Side-chain replacements in a minibinder for an OmpH family protein

Target, an OmpH family outer membrane protein from Bacteroidota: MKPTVVTLFLFFCLSAVSFGQRFGYIDTQVILEKMPEYQEAEKELDRLAMNWQNEIDQMKKQLDSLKENYQAEEILLTPELKKEYLAEIKLKEDELREFQSNTFGYEGLLFLKRQELMKPIQDKLFKAAEKVAKQKKLSIVFDKAGDLVMLYTDPRHNYTDYVLEELGLGDPADTPR

Starting binder, 63 residues: ESPKDEFYEIFGQLNRTIDRGEPVDQALLKRFEELAEELKDGPYGEDIEYALQEVLDRIAAAQ

Computed backbone of the complex, before any changes:
Amino acid sequence: MKPTVVTLFLFFCLSAVSFGQRFGYIDTQVILEKMPEYQEAEKELDRLAMNWQNEIDQMKKQLDSLKENYQAEEILLTPELKKEYLAEIKLKEDELREFQSNTFGYEGLLFLKRQELMKPIQDKLFKAAEKVAKQKKLSIVFDKAGDLVMLYTDPRHNYTDYVLEELGLGDPADTPR
Amino acid sequence: ESPKDEFYEIFGQLNRTIDRGEPVDQALLKRFEELAEELKDGPYGEDIEYALQEVLDRIAAAQ
């Protein structure tokens, strides 16, 4: 093999290892809790949930009254009137169940509103994390609050404060140099 | 992510799994139940318990 071919091959191999794989992690829970948009979204979600729960509580009270009245009057009712009274109770039970499903159930108003409010906040966090990852030349950034179990993380690879600074939420005393 | 945020993320995942007719991930279900237990005594715990029971009912109906 000619010396120039060997030299070129060795230079190519050295170039192939010139990119170190660097990893970092962030704690998205810490970041979210500091974002004003997240704090306001949580307040709005709590307000909506409280309002819908109050409506449910009133429907439950109405249903309980119907049941109590039936129990008090049952001995005086004809079979046909019993059937009509029980049908009214069933209708109210179904209305309550449907309202609960439409508010707190899957694809109910609370779940959909949570997704609506959280999506732009999560997008903003992701973009800040991506920018930090590019600036620090990180190939992968793990979410400490995610599904992965991390038994040990080196604090020197924690980029949470960099993401906070990118979002304008950094404490100057905590910002790494 | 807060426990409430994680709860509703898993809530969505479990319901989508059920919608597709796929087997329920038992580890994910266990985590869901743990979060519900943690959250039940907090503000609006009744909405958490409703969501939990709805998922459990859907799983039972799919069997």

The site on the target is mostly helical. It includes the acidic Glu42 and Asp46, the polar Gln53 and Gln100, the basic Arg114, and an aromatic patch where Phe104 and Phe111 flank a loop containing Gly105 and Tyr106. All structures and binding effects here are computed, not measured. Each design is built from and compared with the current lead, initially the starting binder.

1. Binder Asn15, in helix 1, rests against target Tyr106. Would Asn15Trp make the binder better? Result: Probably not; it looks worse. The design has no reliable modelled placement, so excess bulk is only a possible cause.

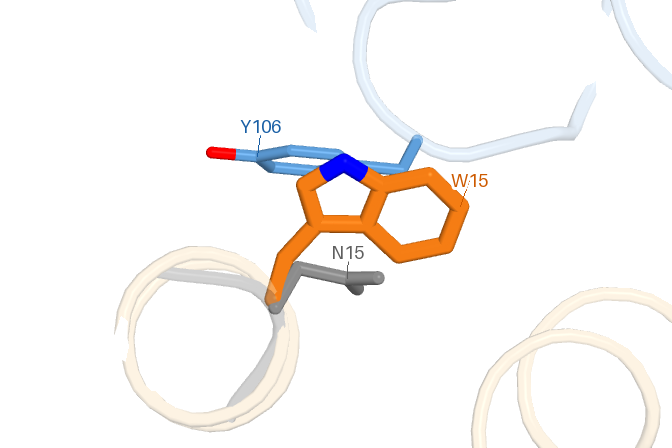
Asn15Trp beside target Tyr106, with the old side chain gray, the new one orange and the target blue. The close-ups each come from a single predicted structure, whose polar contacts are dashed; only those that persist from model to model count as bonds in the text.

2. Binder Tyr44, in a loop, lies against target Asp46, Ala49 and Met50. Is binding gained or reduced with Tyr44Phe? Result: Reduced, by prediction. The new contacts are uncertain, but losing the hydroxyl may leave a wholly nonpolar ring poorly suited to the nearby acid.

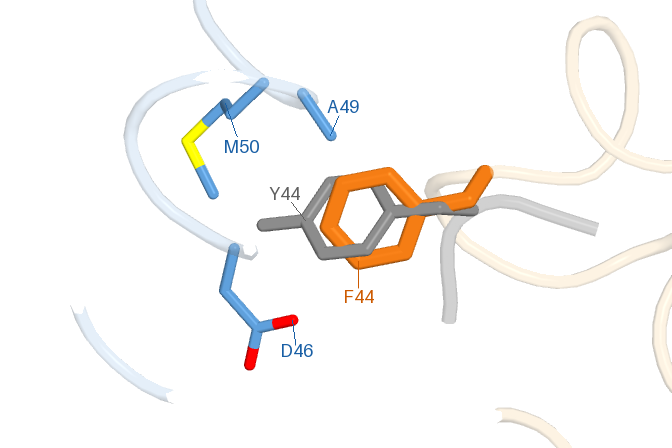
Tyr44Phe with target Asp46, Ala49 and Met50.

3. Binder Asp5 hydrogen-bonds to target Tyr38 and pairs with Arg114, while binder Tyr8 touches target Phe111 and Arg114. Binder Glu54 meets target Gly105 and hydrogen-bonds to the Tyr106 backbone. Is Asp5Asn + Tyr8Phe + Glu54Asp predicted to improve on the current lead? Result: No, a step backward. No dependable arrangement emerges, and the loss cannot be assigned to any one replacement.

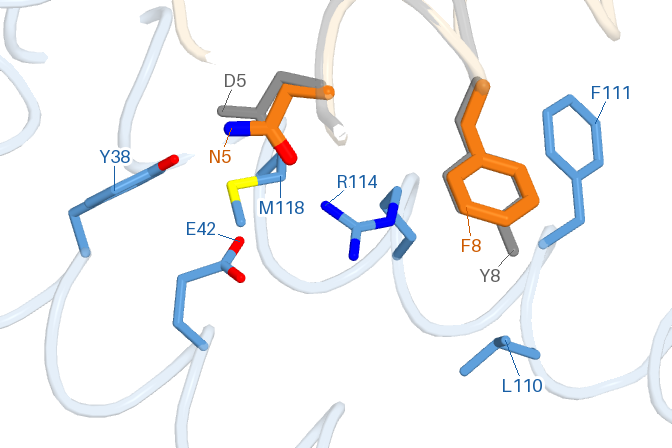
Asp5Asn + Tyr8Phe near target Tyr38, Glu42, Phe111 and Arg114.

4. Binder Tyr44 still sits on target Asp46, Ala49 and Met50. After Tyr44Gln, how well does this binder bind? Result: Probably better than before, and this becomes the current lead. Gln44 packs only against target Ala49, so added contact does not explain the gain. A flexible polar side chain may suit this partly acidic surface better than a ring.

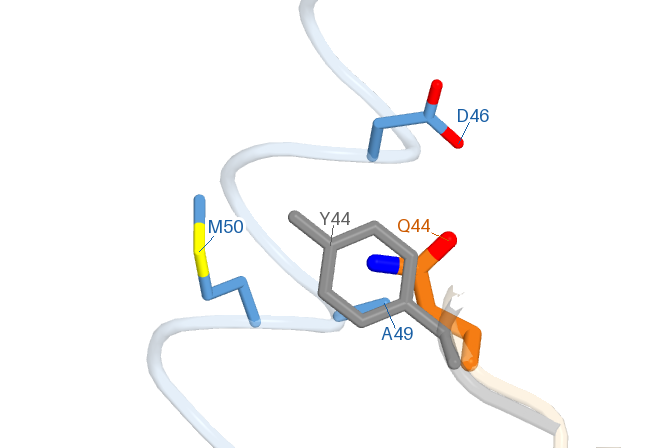
Tyr44Gln with target Asp46, Ala49 and Met50.

5. Binder Gln44 now touches target Ala49. Does Gln44Ser bring about stronger binding than that of the current lead? Result: No, predicted binding weakens greatly. The model cannot place this design with confidence. Serine is polar too, but may be too short to reach the target.

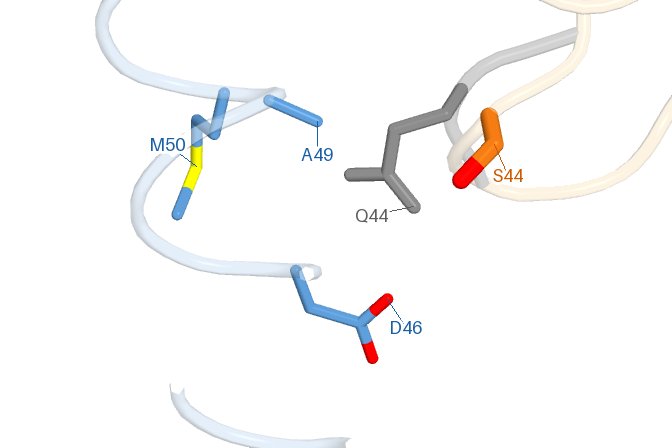
Gln44Ser with target Asp46, Ala49 and Met50.

6. Binder Asp47, in helix 3, lies against target Phe104. Would Asp47Tyr make the binder better? Result: Probably, yes, and the replacement is carried forward. Tyr47 keeps that contact and also reaches target Leu110. This hydrophobic surface plausibly prefers an uncharged neighbor to a carboxylate, which is costly to take out of water.

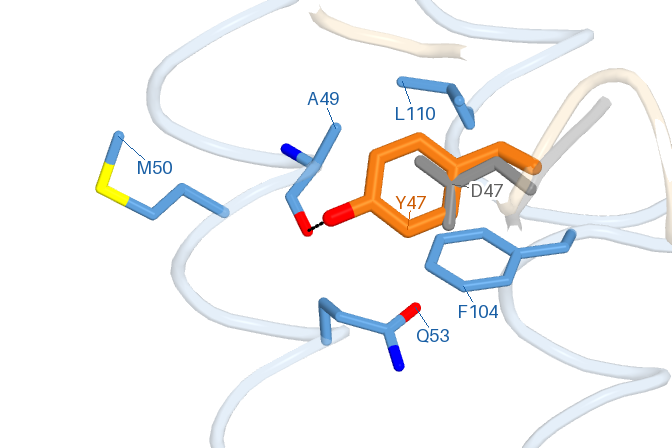
Asp47Tyr among target Ala49, Gln53, Phe104 and Leu110.

7. In the current lead, binder Ser2 grazes target Gln29 and Tyr38, and binder Lys4 forms a salt bridge with target Glu42. Binder Glu46 hydrogen-bonds to target Gln53. Is binding gained or reduced with Ser2Tyr + Lys4Glu + Glu46His? Result: Sharply reduced, by prediction, with no trustworthy geometry. Reversing the charge beside target Glu42 could cause repulsion, but the three effects cannot be separated.

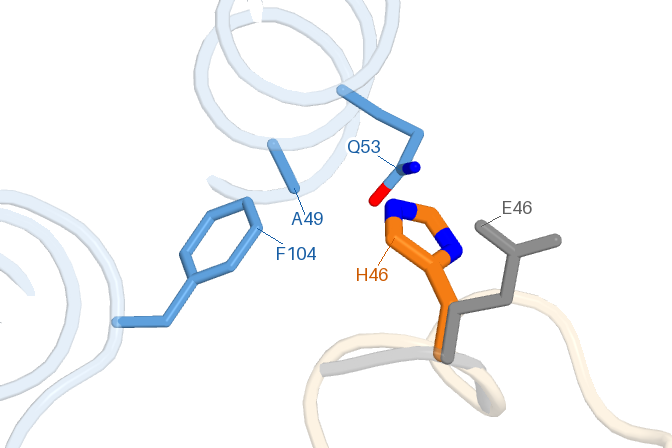
Glu46His near target Ala49, Gln53 and Phe104.

8. Binder Tyr50, in helix 3, nestles against target Gln100, Phe104 and Gly105 and hydrogen-bonds to the Ser101 backbone. Is Tyr50Thr predicted to improve on the current lead? Result: No, a large step backward. Its contacts are unresolved, but threonine probably can neither cover the same surface nor carry its hydroxyl as far.

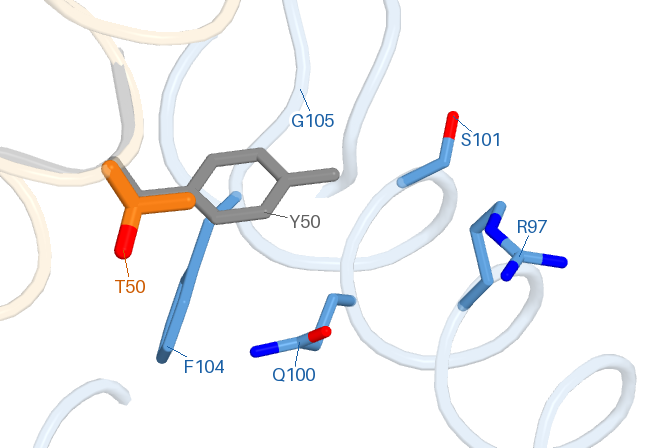
Tyr50Thr facing target Gln100, Ser101, Phe104 and Gly105.

9. Binder Tyr50 thus keeps its ring on target Phe104 and its bond to the Ser101 backbone. After Tyr50His, how well does this binder bind? Result: Probably far less well than before. No convincing complex is obtained. An aromatic ring alone seems insufficient, and tyrosine's length and hydroxyl may both matter.

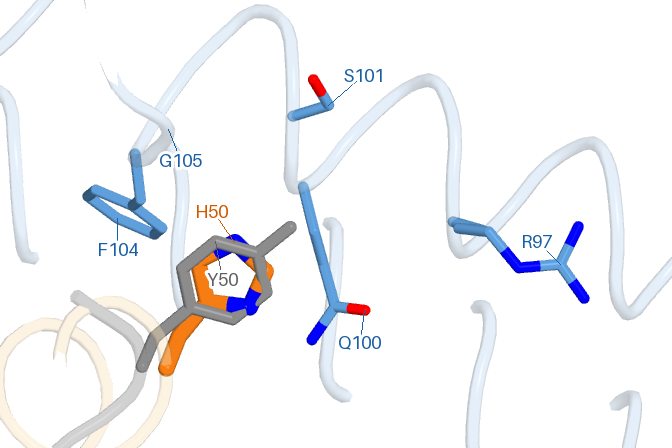
Tyr50His facing target Gln100, Ser101, Phe104 and Gly105.

10. Binder Glu54, in helix 3, touches target Gly105 and hydrogen-bonds to the Tyr106 backbone. Does Glu54Met bring about stronger binding? Result: No, predicted binding is much weaker. The placement is uncertain, but methionine, though similar in length, lacks the oxygens that presumably accept the backbone hydrogen bond.

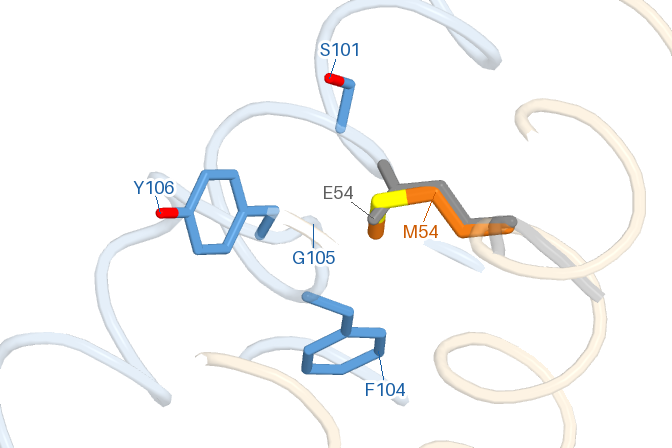
Glu54Met beside target Ser101, Phe104, Gly105 and Tyr106.

11. Binder Arg16, in helix 1, only brushes target Tyr106. Would Arg16Phe make the binder better? Result: Probably not; it looks far worse. The design finds no clear position on the target, and the slight original contact does not explain so large a loss.

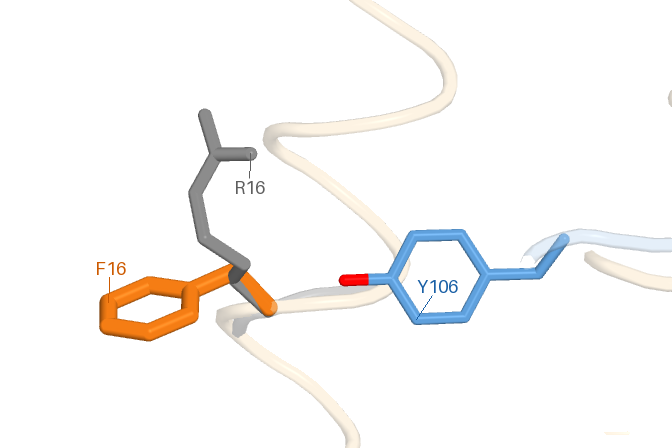
Arg16Phe near target Tyr106.

12. Binder Phe11, in helix 1, presses against target Gly105, Tyr106 and Phe111. Is binding gained or reduced with Phe11His? Result: Reduced, in the prediction. His11 keeps target Tyr106 and Phe111 but loses Gly105, and binder Tyr50 loses its bond to the target Ser101 backbone. A smaller, more polar ring probably fills this patch less well.

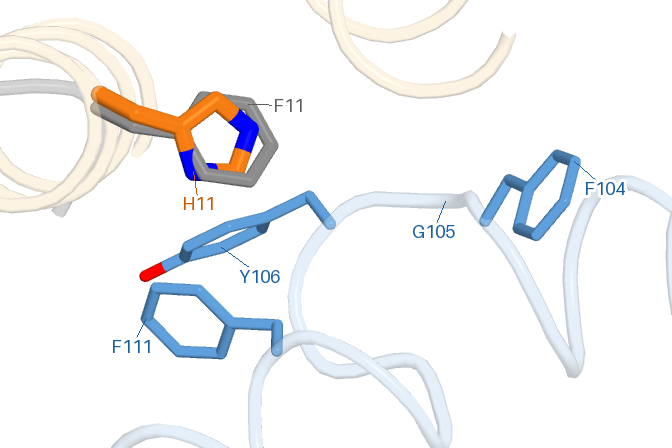
Phe11His among target Phe104, Gly105, Tyr106 and Phe111.

13. Binder Phe11 remains in contact with target Gly105, Tyr106 and Phe111. Is Phe11Ile predicted to be an improvement? Result: No, a major step backward, with no reliable view of the contacts. Hydrophobicity alone appears inadequate, perhaps because a branched side chain cannot lie against this surface as a flat ring does.

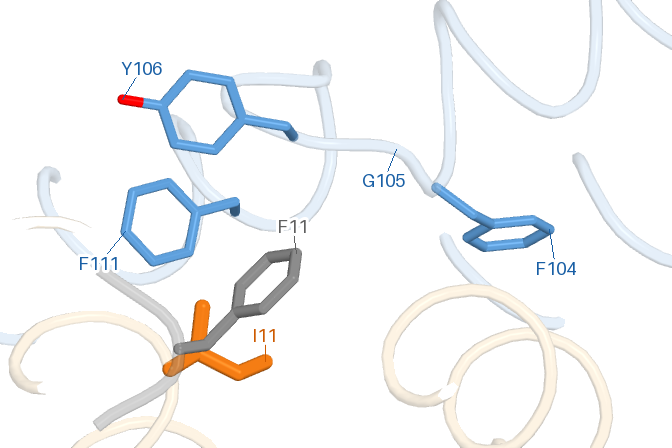
Phe11Ile among target Phe104, Gly105, Tyr106 and Phe111.

14. Binder Glu1, at the chain's tip, shares a backbone hydrogen bond with target Ala145 and sits near the like-charged Asp147. After Glu1Gln, how well does this binder bind? Result: Probably far better than before, making this the current lead. Gln1 instead makes a backbone hydrogen bond with target Gln29. Relief of charge repulsion is a likely reason, although elsewhere binder Gln44 loses a hydrogen bond to target Asp46 and binder Lys4 approaches the positive target Arg114.

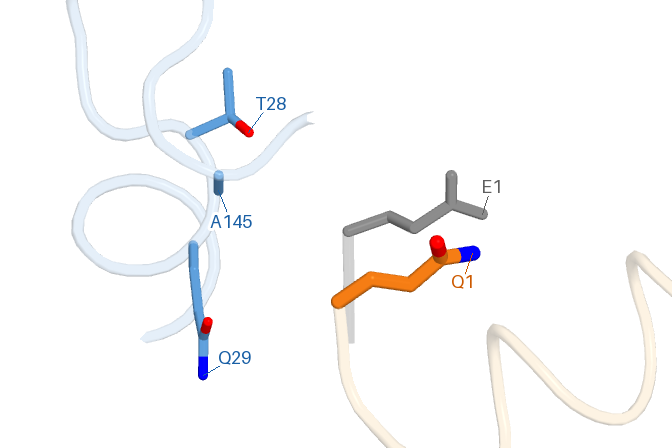
Glu1Gln with target Thr28, Gln29 and Ala145.

15. Binder Asn15 still leans on target Tyr106. Does Asn15Val bring about stronger binding? Result: No, predicted binding falls steeply. Val15 keeps that contact, but others shift: binder Gln1 bonds to the target Ala145 backbone, and binder Glu46 loses its hydrogen bond to target Gln53. The local packing does not explain the loss, though this and the tryptophan design suggest a preference for a small polar residue.

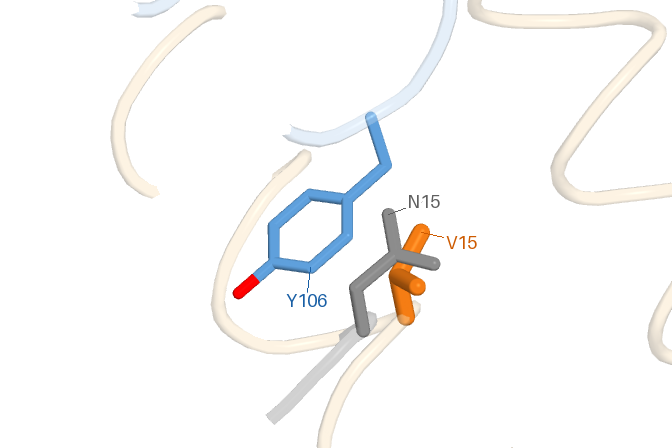
Asn15Val beside target Tyr106.

16. Binder Asp5 bonds to target Tyr38 and Arg114 but lies near the acidic Glu42. Binder Glu46 bonds to target Gln53 close to Asp57, and binder Tyr47 covers target Ala49, Phe104 and Leu110. Would Asp5Asn + Glu46Tyr + Tyr47Ala make the binder better? Result: Probably, yes, and all three are carried forward. Asn5 touches target Leu32, and Ala47 retains target Phe104. Binder Tyr46 lies against target Gln53, Ile56 and Phe104 and hydrogen-bonds to Lys60 and Gln100. Removing acids near target acids and adding ring contacts may both help, but no replacement can be credited alone.

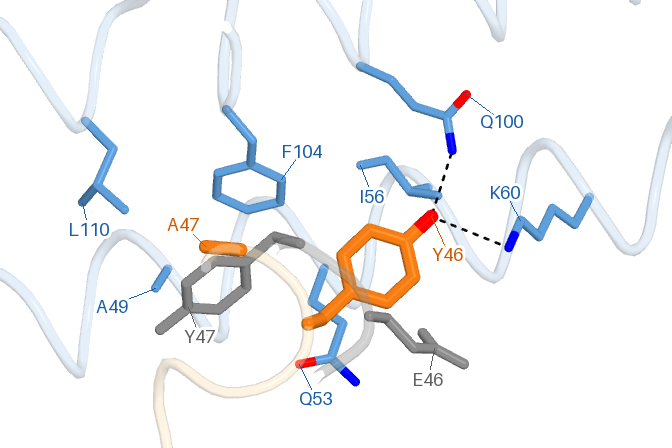
Glu46Tyr + Tyr47Ala among target Gln53, Ile56, Lys60, Gln100, Phe104 and Leu110.

17. Binder Lys4, in helix 1, now forms salt bridges with target Glu42 and Asp46. Is binding gained or reduced with Lys4Arg? Result: Neither; it is predicted to be about unchanged, so lysine stays. Arg4 keeps the bridge to target Glu42, loses Asp46 and rests against the like-charged Arg114. Binder Tyr46 also loses its bond to target Lys60. Keeping the positive charge may matter more than its exact geometry.

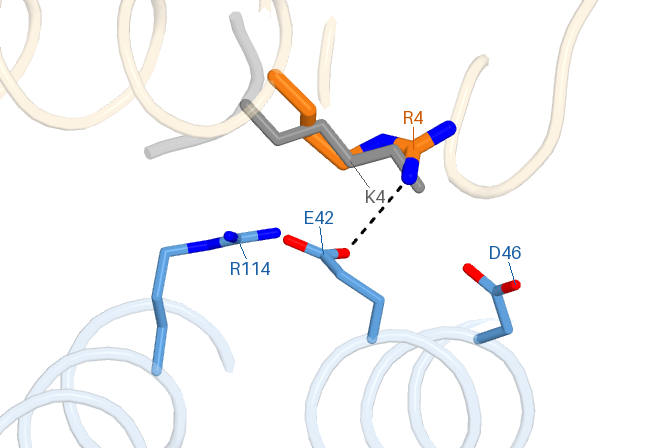
Lys4Arg with target Glu42, Asp46 and Arg114.

18. Binder Phe11 continues to meet target Gly105, Tyr106 and Phe111. Is Phe11Arg predicted to improve on the current lead? Result: No, a step backward. Arg11 touches target Tyr106 and hydrogen-bonds to the Phe104 and Gly105 backbone, but both it and binder Tyr8 lose contact with target Phe111. The new polar bonds apparently do not repay the lost aromatic packing.

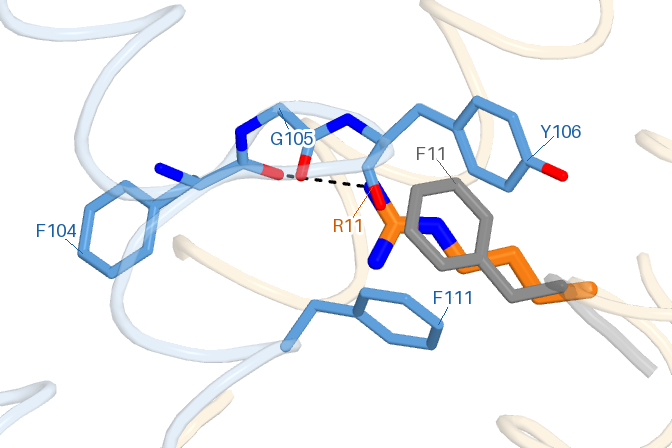
Phe11Arg among target Phe104, Gly105, Tyr106 and Phe111.

Design 16 ranks best overall. Its interface is modelled with confidence, and it is predicted to bind far better than the start, from which it differs by Glu1Gln + Asp5Asn + Tyr44Gln + Glu46Tyr + Asp47Ala.

Its sequence: QSPKNEFYEIFGQLNRTIDRGEPVDQALLKRFEELAEELKDGPQGYAIEYALQEVLDRIAAAQ

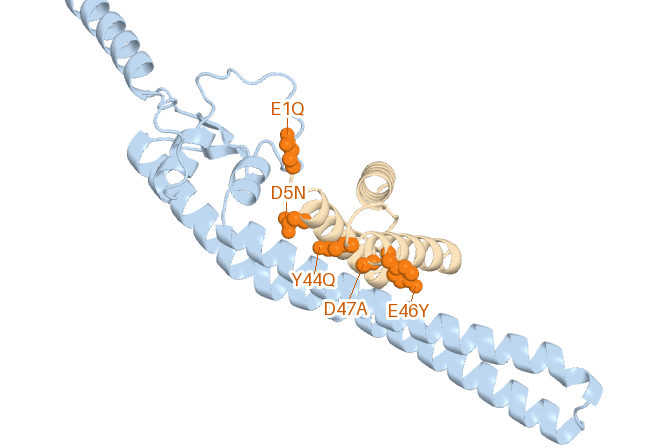
The whole final complex, with the target pale blue, the binder pale orange and side chains that differ from the start as orange spheres.

Around the target's aromatic patch, the predictions favor a binder with phenylalanine at 11, asparagine at 15, tyrosine at 50 and glutamate at 54, the last two hydrogen-bonding to the target backbone. They also favor keeping binder Arg16, for reasons the contacts leave unclear. Binder Tyr46 and Ala47 both meet target Phe104, but are supported only as a set with binder Asn5. Binder Tyr8 lies against target Phe111 and Arg114, though it is never varied alone.

Near the target's acids, the predictions favor neutral glutamine at binder position 1 and a positive side chain at 4. They favor glutamine at 44 too, which in the final model hydrogen-bonds to target Glu42, Asp46 and Arg114. They weigh against acids at binder positions 1 and 47, phenylalanine or serine at 44, smaller side chains at 50, histidine, isoleucine or arginine at 11, and the hydrophobic replacements tried at 15, 16 and 54.